Scientist: The target is a copper amine oxidase N-terminal domain-containing protein from Paenibacillus macquariensis, and the binder is an antibody Fv.

Target sequence: MSFNGNTMVPFRELFETYGATVDWDSNTQTVTAVKDTTKIVLMLESQVAYLNDKEYRLIQAPFLEDNHMLVNLRFISESLGAKVSYNKEPKPTVYISWNQS

Starting design: VH: EVQLQQSGAELVKPGASVKLSCTSSGFDITESLIQWVKQRPEEGLEWIGRIIPVAGVTKYDPKFQGKATITVDTSSNTAYLQLNSLTSEDTALYYCTRFDLLRRPSLQYWGQGTLVTVSA VL: DIQMTQSPASLSASVGETVTITCRASGNINNYLSWFQQKQGKSPQLLVYSASKLVDGVPSRFSGSGSGTQYSLKINSLQPEDFGTYYCQHNYNFLRTFGGGTKLEIK

Backbone model:
Amino acid sequence: MSFNGNTMVPFRELFETYGATVDWDSNTQTVTAVKDTTKIVLMLESQVAYLNDKEYRLIQAPFLEDNHMLVNLRFISESLGAKVSYNKEPKPTVYISWNQS
Amino acid sequence: EVQLQQSGAELVKPGASVKLSCTSSGFDITESLIQWVKQRPEEGLEWIGRIIPVAGVTKYDPKFQGKATITVDTSSNTAYLQLNSLTSEDTALYYCTRFDLLRRPSLQYWGQGTLVTVSA
Amino acid sequence: DIQMTQSPASLSASVGETVTITCRASGNINNYLSWFQQKQGKSPQLLVYSASKLVDGVPSRFSGSGSGTQYSLKINSLQPEDFGTYYCQHNYNFLRTFGGGTKLEIK
């Protein structure tokens, strides 16, 4: 999905597939995702997220669509240290890869 | 120690405005979700709205849009509630309350409340 | 917006009794429901969130349950410190709405 020129993807499904634990805190209406040493806190309607407890400014604030939090694809790539690409054809597909060192 | 210290009681005339404060100590307000809650004498609780100070974004219950404005000054660790066009129905105890955005479990802290009395 | 109907409005009970307070939402709130306790002259305190999760330090005699539009707070073996007013609150759809409250009085 594109929004204001940004590709937006379902955060929970992507991060859980990547092996992260994803938790919703209804008290603050925030999502916390943890994988290895990476911790992410996302807040709906906020252009500020936390990556390892440090402020990170998003181009587009996360929003809900059909009970899924959608987040900017670039944030995903930067927080995971992964390369992310998107093809519309033959059907919309998000590709994720990273270099081994 | 985490504390929310609210400003003192207000006695105001109908039609005036008032601005209440809620000052944080023991934490940085930019790590918080701050909410305001109204309680009329012998009445229940009403959620007014909230602010996410680090982003400056607010959300209000529709009943309070146009009545209430929530702001923050992060340099003074203080959140504010402004109430406009006061009537007798605005006579109430007003609480500020806080959740931590960064730590789990998220503990909630409440201010002591500020009484606003609207009297002709 | 989703409205909360809380019942009963008041309840008299004795120490040692078990009581149940209920809230009905006007639409599905997906377990995004909290319970608060307010003692006379004090600020409210969160007891339960996400329908059934107890805040740390809340006695295990409190329990929350329910789903969809119907939710309950149960207090087993009432203690003198449990008397006060209880409120439910949904936190669905970026809004929060309190129920009307239940005043729990000593019989």
């Amino acid at each position: 999905m594109s929004f204001n020129g940004n590709t937006m993807v379902p955060f929970r499904e992507l991060f859980e597939t990547y092996g992260a634990t994803v938790d919703w805190d209804s008290n603050t209406q925030t999502v916390t995702a943890v994988k290895d040493t990476t911790k992410i806190v996302l807040m709906l309607e906020s252009q500020v997220a936390y990556l390892n407890d440090k402020e990170y400014r998003l181009i587009q604030a996360p929003f809900l669509e059909d009970n899924h939090m959608l987040v900017n694809l670039r944030f995903i790539s930067e927080s995971l240290g992964a390369k992310v690409s998107y093809n519309k054809e033959p059907k919309p597909t998000v590709y994720i890869s990273w270099n081994q060192s | 120690e985490v504390q929310l210290q609210q400003s003192g009681a207000e006695l105001v005339k109908p039609g005036a405005s008032v601005k209440l404060s809620c000052t944080s100590s023991g934490f940085d307000i930019t790590e918080s979700l701050i909410q305001w809650v109204k309680q009329r004498p012998e009445e229940g609780l009403e959620w007014i709205g909230r602010i996410i100070p680090v982003a400056g974004v607010t959300k209000y219950d529709p009943k309070f849009q146009g009545k209430a404005t929530i702001t923050v000054d992060t340099s003074s660790n203080t959140a504010y509630l402004q109430l406009n066009s006061l009537t007798s129905e605005d006579t109430a105890l007003y609480y500020c309350t806080r959740f931590d955005l960064l730590r789990r479990p998220s503990l909630q802290y409440w201010g002591q409340g500020t009484l606003v009395t609207v009297s002709a | 917006d989703i409205q909360m109907t809380q019942s009963p409005a008041s309840l008299s009970a004795s120490v040692g009794e078990t009581v149940t307070i209920t809230c009905r939402a006007s639409g599905n709130i997906n377990n995004y429901l909290s319970w608060f306790q307010q003692k006379q002259g004090k600020s409210p305190q969160l007891l339960v969130y996400s329908a059934s999760k107890l805040v740390d330090g809340v006695p295990s005699r409190f329990s929350g349950s329910g789903s969809g539009t119907q939710y309950s707070l149960k207090i087993n073996s009432l203690q003198p410190e449990d008397f006060g007013t209880y409120y439910c609150q949904h936190n669905y759809n970026f809004l929060r709405t309190f129920g009307g409250g239940t005043k729990l009085e000593i019989k």

Where do they meet?

Colleague: On target strands and loops, mainly around W24 to T32 and K39 to E55. Numbering runs sequentially along each chain, including VH and VL. All structures and outcomes here come from computation, not measurement.

Scientist: What does D to N at VH position 100, in CDR-H3, do?

Colleague: Predicted binding is essentially unchanged, so the starting design stays. Both residues only graze target T28, which suggests that the charge matters little here.

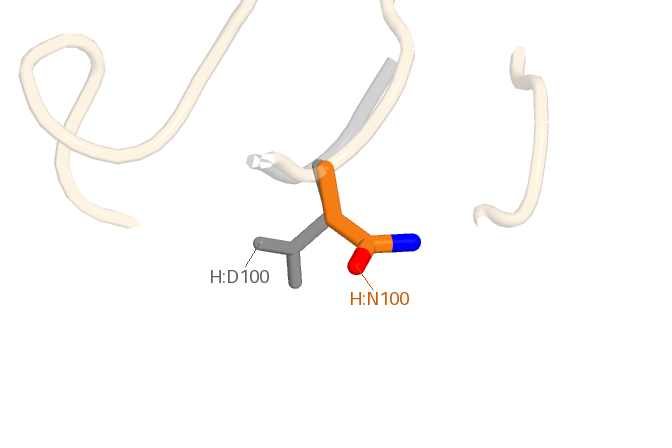
D to N at VH position 100, old side chain gray and new orange, with no target residue near enough to appear in blue. Dashes in these pictures mark polar contacts in a single prediction; only those that persist from model to model count as bonds in the text.

Scientist: And F to T at VH position 99, with Y to Q at VL position 49?

Colleague: The modelled interface deteriorates sharply. VH F99 lay against target N27 and T28, and the framework residue VL Y49 against N27. The variant cannot be placed reliably on the target. Losing aromatic surface may be responsible, but neither edit can be blamed alone.

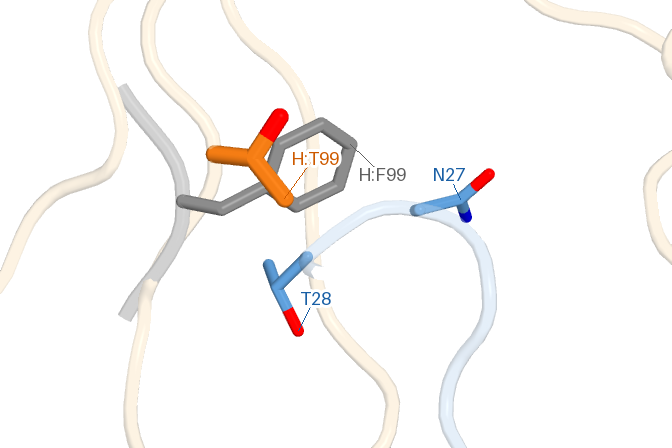
F to T at VH position 99, with target N27 and T28.

Scientist: What about R to K at VH position 104?

Colleague: The modelled interface holds level, and arginine stays. Lysine likewise rests against target D25, forms a salt bridge with it and hydrogen-bonds to target T30. Either long, positive side chain seems to serve.

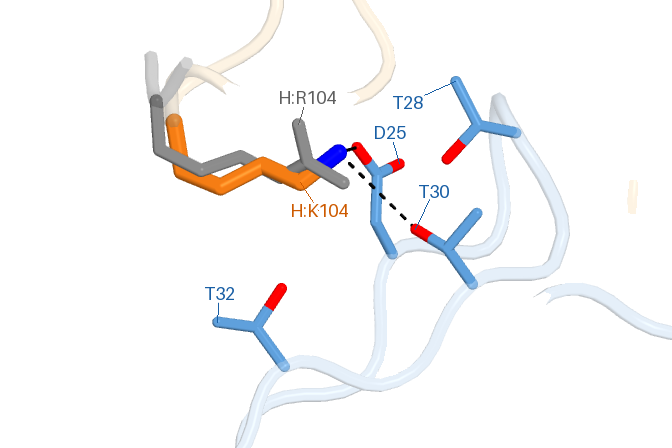
R to K at VH position 104, with target D25, T28, T30 and T32.

Scientist: How do L to T at VH position 33 and L to Y at VH position 101 fare together?

Colleague: They make a far poorer predicted binder. Both leucines touched target T28, and VH L101 also reached target M43. No dependable pose emerges for the variant. A smaller polar residue and a bulky ring may fit this patch badly, though their effects aren't separated.

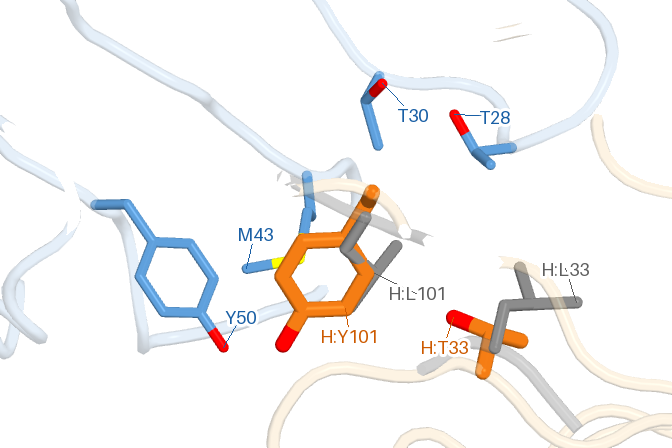
L to T at VH position 33 and L to Y at VH position 101, overlaid on the earlier pose, with target T28, T30, M43 and Y50.

Scientist: What happens with T to R at VH position 30, in CDR-H1?

Colleague: The modelled interface improves, making this the best design so far. The backbone hydrogen bond to target Y50 remains, and arginine adds a salt bridge to target E55. Its reach and positive charge probably explain the gain.

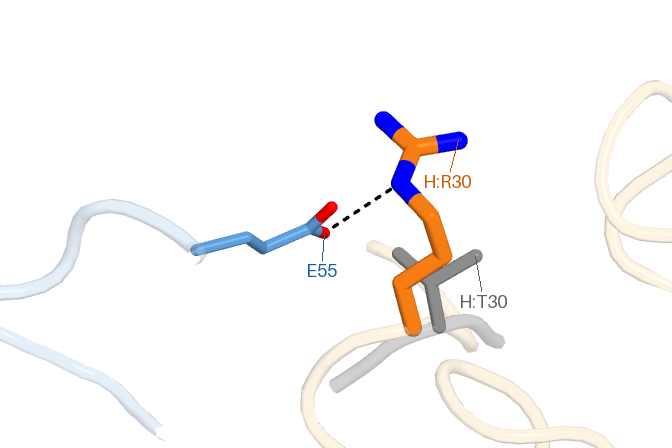
T to R at VH position 30, with target E55.

Scientist: And R to D at that same position?

Colleague: That is a poorer predicted binder, so arginine stays. The backbone still bonds to target Y50, but a negative charge now sits near target E55 in place of the salt bridge. This supports charge pairing as the reason arginine helps.

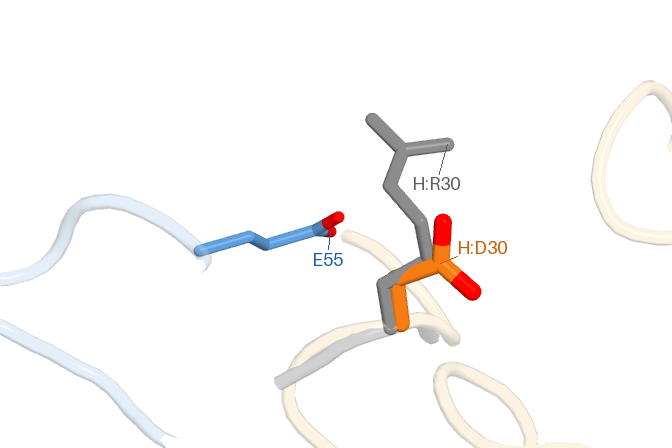
R to D at VH position 30, with target E55.

Scientist: What does L to M at VH position 33 give?

Colleague: No real change in predicted binding, and leucine is retained. Methionine sits against target T28 as leucine does, so another hydrophobic side chain of similar size appears tolerable.

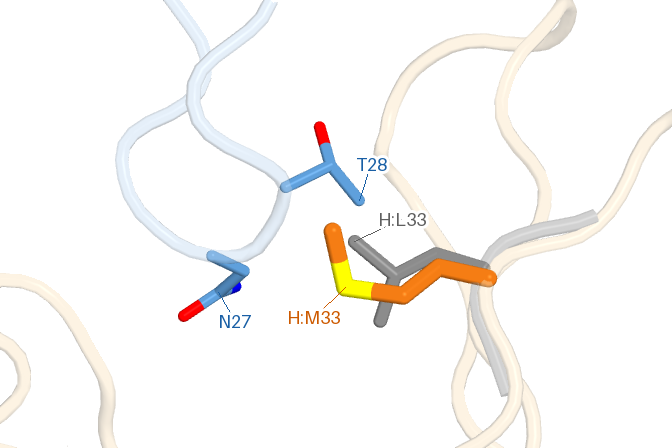
L to M at VH position 33, with target N27 and T28.

Scientist: How about E to R at VH position 31?

Colleague: It is a better predicted binder and becomes the best design so far. Glutamate only brushed target Y50, while arginine brushes Y50 and D53. Elsewhere, VH R104 loses its salt bridge to target D25. These contacts don't explain the gain, though a positive charge may suit the acidic surroundings of target D53 and E55.

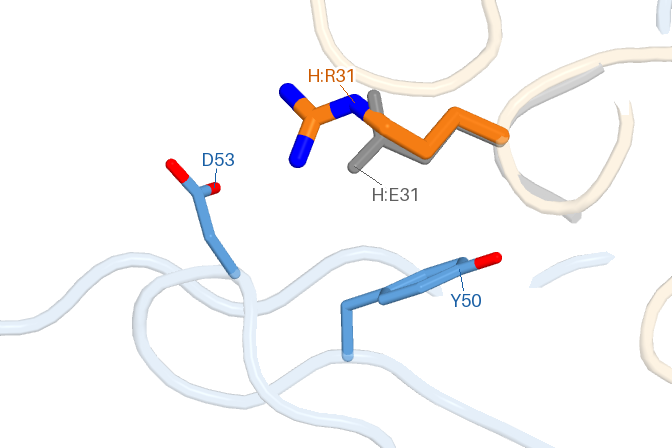
E to R at VH position 31, with target Y50 and D53.

Scientist: In CDR-H2, what about R to H at VH position 50 with A to M at VH position 55?

Colleague: The modelled interface deteriorates greatly. VH R50 had a salt bridge to target E45, whereas histidine makes no lasting contact, and VH K59 loses its bridge to E45 too. Alanine met target S46 and V48, but methionine keeps only S46. The lost charge pairing is a plausible cause, although methionine's bulk could also contribute.

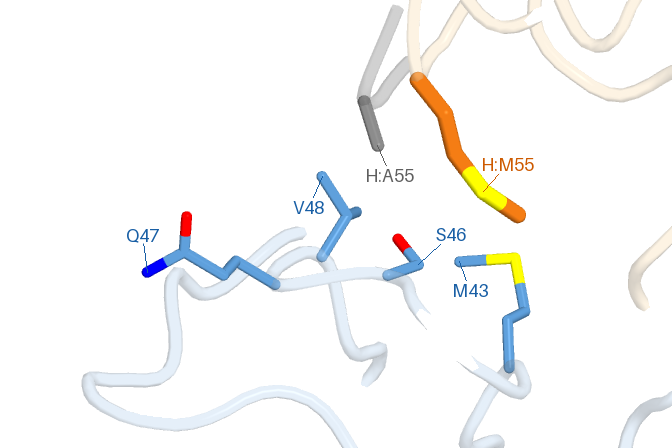
A to M at VH position 55, with target M43, S46, Q47 and V48.

Scientist: And N to G at VL position 93, in CDR-L3?

Colleague: Predicted binding stays about the same, so the edit isn't adopted in this trial. Both residues hydrogen-bond to target Q29 through their backbone, which needs no side chain.

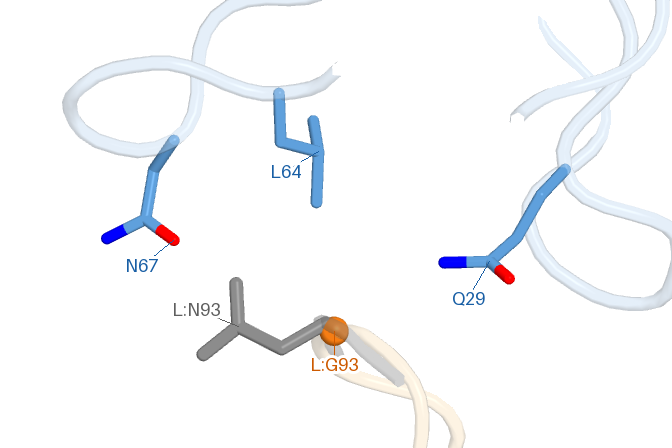
N to G at VL position 93, with target Q29, L64 and N67.

Scientist: What if P to A at VH position 53 accompanies N to G at VL position 93?

Colleague: The modelled interface improves, and both edits enter the best design so far. Neither proline nor alanine holds a steady contact with the target, and VL G93 now just skims target W24 and Q29, without the backbone bond. VH R50 trades its salt bridge with target E45 for a hydrogen bond to Q29, VH L33 gains contact with Q29, and VH V57 settles against E45.

Since glycine alone made no difference, the alanine seems to matter, by itself or in combination. Removing proline may let CDR-H2 settle differently.

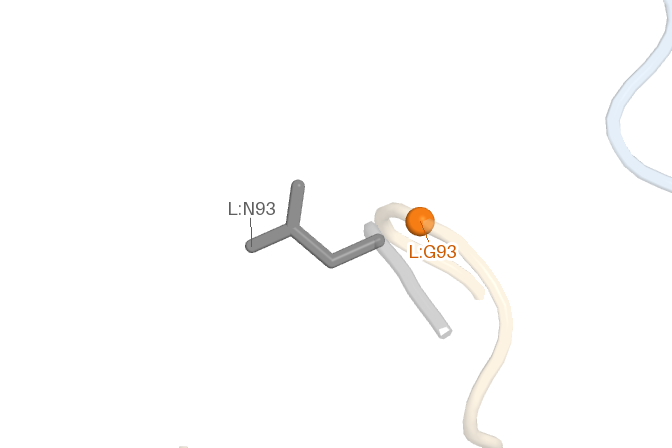
N to G at VL position 93, with the old binder overlaid on the new pose and no target residue near enough to draw.

Scientist: What comes of N to V at VL position 91?

Colleague: A poorer predicted binder, so asparagine stays. It hydrogen-bonds to target S26, whereas valine leans on S26 and bonds through its backbone. VL F94 also loses contact with target W24 and Q29. A polar side chain may suit this polar loop better than a branched hydrophobic one.

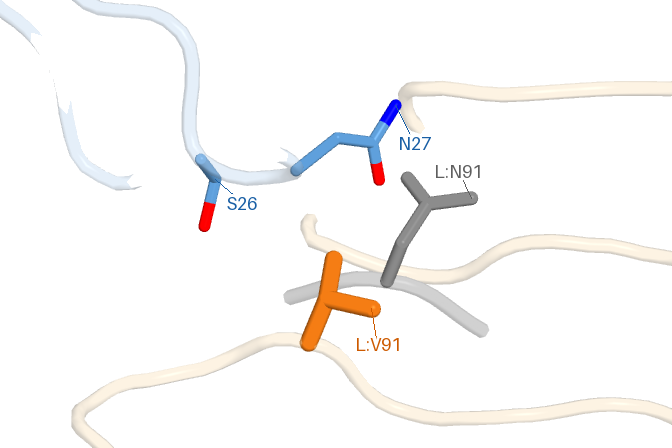
N to V at VL position 91, with target S26 and N27.

Scientist: And L to S at VH position 101?

Colleague: Here the modelled interface deteriorates severely. Leucine lightly touched target T28, T30, V41, M43 and Y50, and serine keeps those touches except Y50. That small difference hardly explains so large a loss. Leucine may fill a partly hydrophobic space that small, polar serine leaves open.

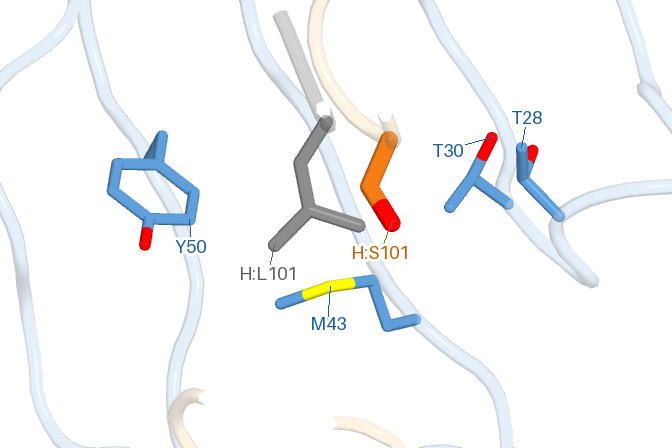
L to S at VH position 101, with target T28, T30, M43 and Y50.

Scientist: What about A to V at VH position 55 with S to Y at VL position 34?

Colleague: The pair is a much poorer predicted binder. Valine adds target V48 to alanine's contact with S46. Serine scarcely reached target N27, while tyrosine presses against it and hydrogen-bonds to S26 and N27. However, VH L33 and R50 lose their contacts with target Q29, and VH V54 loses target E55. The extra bulk may disturb the wider fit, but the trial doesn't show which edit is responsible.

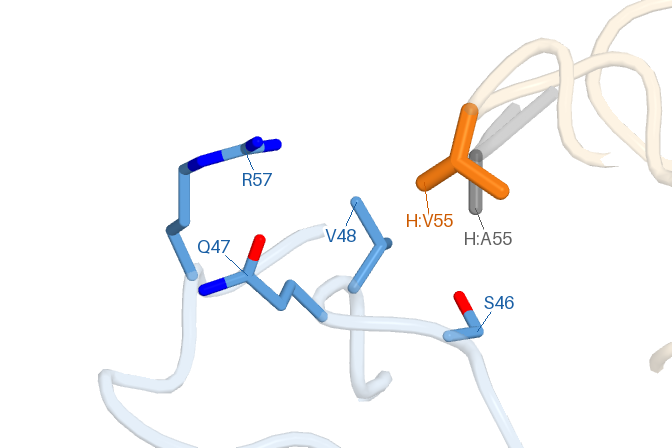
A to V at VH position 55, with target S46, Q47, V48 and R57.

Scientist: How does F to N at VH position 99 fare?

Colleague: The modelled interface deteriorates, and phenylalanine stays. Its ring rests on target N27, while asparagine meets target T28 instead. A broad nonpolar side chain seems preferable, which also fits the earlier paired trial with threonine here.

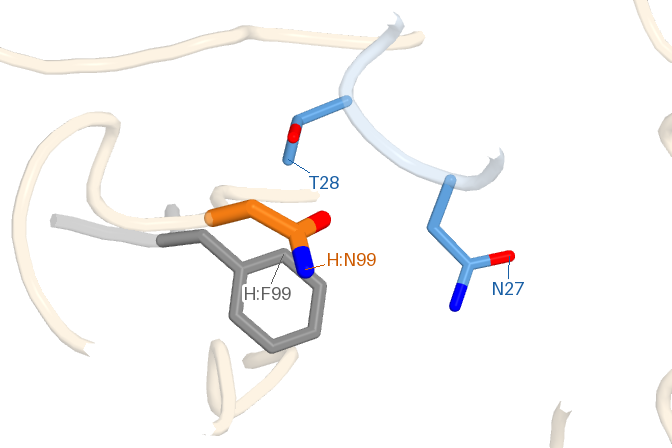
F to N at VH position 99, with target N27 and T28.

Scientist: And G to D at VL position 93?

Colleague: It makes a poorer predicted binder. Aspartate forms a backbone hydrogen bond to target Q29, which glycine only skimmed, but VH L33 and R50 lose Q29, and VL F94 loses target W24. As the similarly sized asparagine matched glycine earlier, negative charge may be the problem, though that comparison preceded the edit at VH position 53.

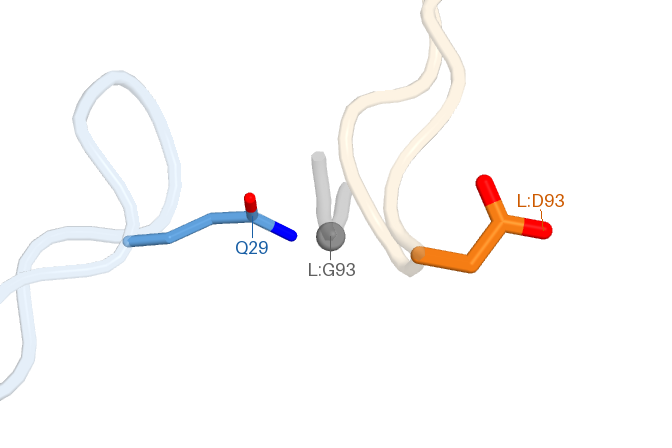
G to D at VL position 93, with target Q29.

Scientist: What does Y to T at VL position 32, in CDR-L1, do?

Colleague: With threonine, the modelled interface deteriorates. Tyrosine lay against target W24 and S26, and threonine reaches only S26. The larger aromatic side chain is probably needed to reach the tryptophan.

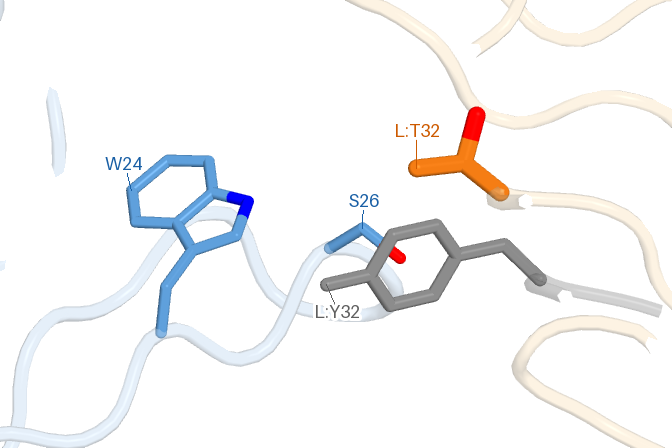
Y to T at VL position 32, with target W24 and S26.

Scientist: Which design is best overall?

Colleague: The one carrying T to R at VH position 30, E to R at VH position 31, P to A at VH position 53 and N to G at VL position 93. It is a far better predicted binder than the start, with moderate confidence in its modelled interface.

Final design: VH: EVQLQQSGAELVKPGASVKLSCTSSGFDIRRSLIQWVKQRPEEGLEWIGRIIAVAGVTKYDPKFQGKATITVDTSSNTAYLQLNSLTSEDTALYYCTRFDLLRRPSLQYWGQGTLVTVSA VL: DIQMTQSPASLSASVGETVTITCRASGNINNYLSWFQQKQGKSPQLLVYSASKLVDGVPSRFSGSGSGTQYSLKINSLQPEDFGTYYCQHNYGFLRTFGGGTKLEIK

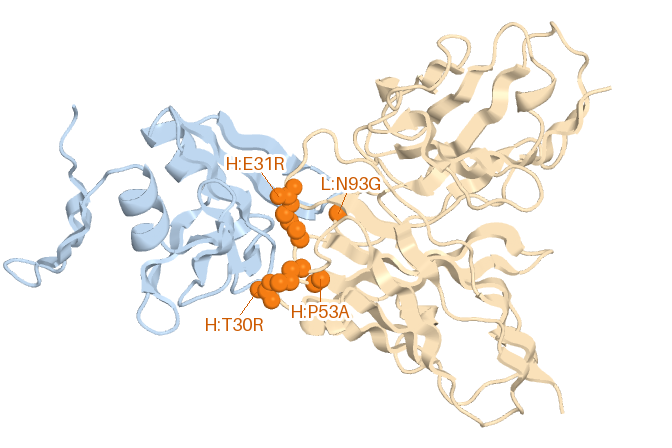
The whole final complex, target pale blue and binder pale orange, with side chains that differ from the start as orange spheres.

Scientist: So what does this target want from a binder?

Colleague: The predictions favor positive side chains facing its acidic residues: VH R30 at target E55, VH R31 near target D53, and arginine or lysine at VH position 104 for target D25. VH K59 also pairs with target E45, though no edit tests it directly.

Around the target stretch from W24 to Q29, they favor aromatic rings at VH position 99 and VL position 32, leucine at VH position 101, leucine or methionine at VH position 33, and polar asparagine at VL position 91. VH R50 and VL F94 and R96 also hold this stretch in the model. Alanine at VH position 53 is favored alongside glycine at VL position 93, apparently through an indirect effect.

They disfavor aspartate at VH position 30 or VL position 93, and small polar replacements for VH F99, VH L101 or VL Y32. Enlarging VH A55 is suspect, but appears only in paired edits. Judge each edit across the whole interface, since a lightly touching residue can matter greatly and new local contacts can accompany poorer predicted binding.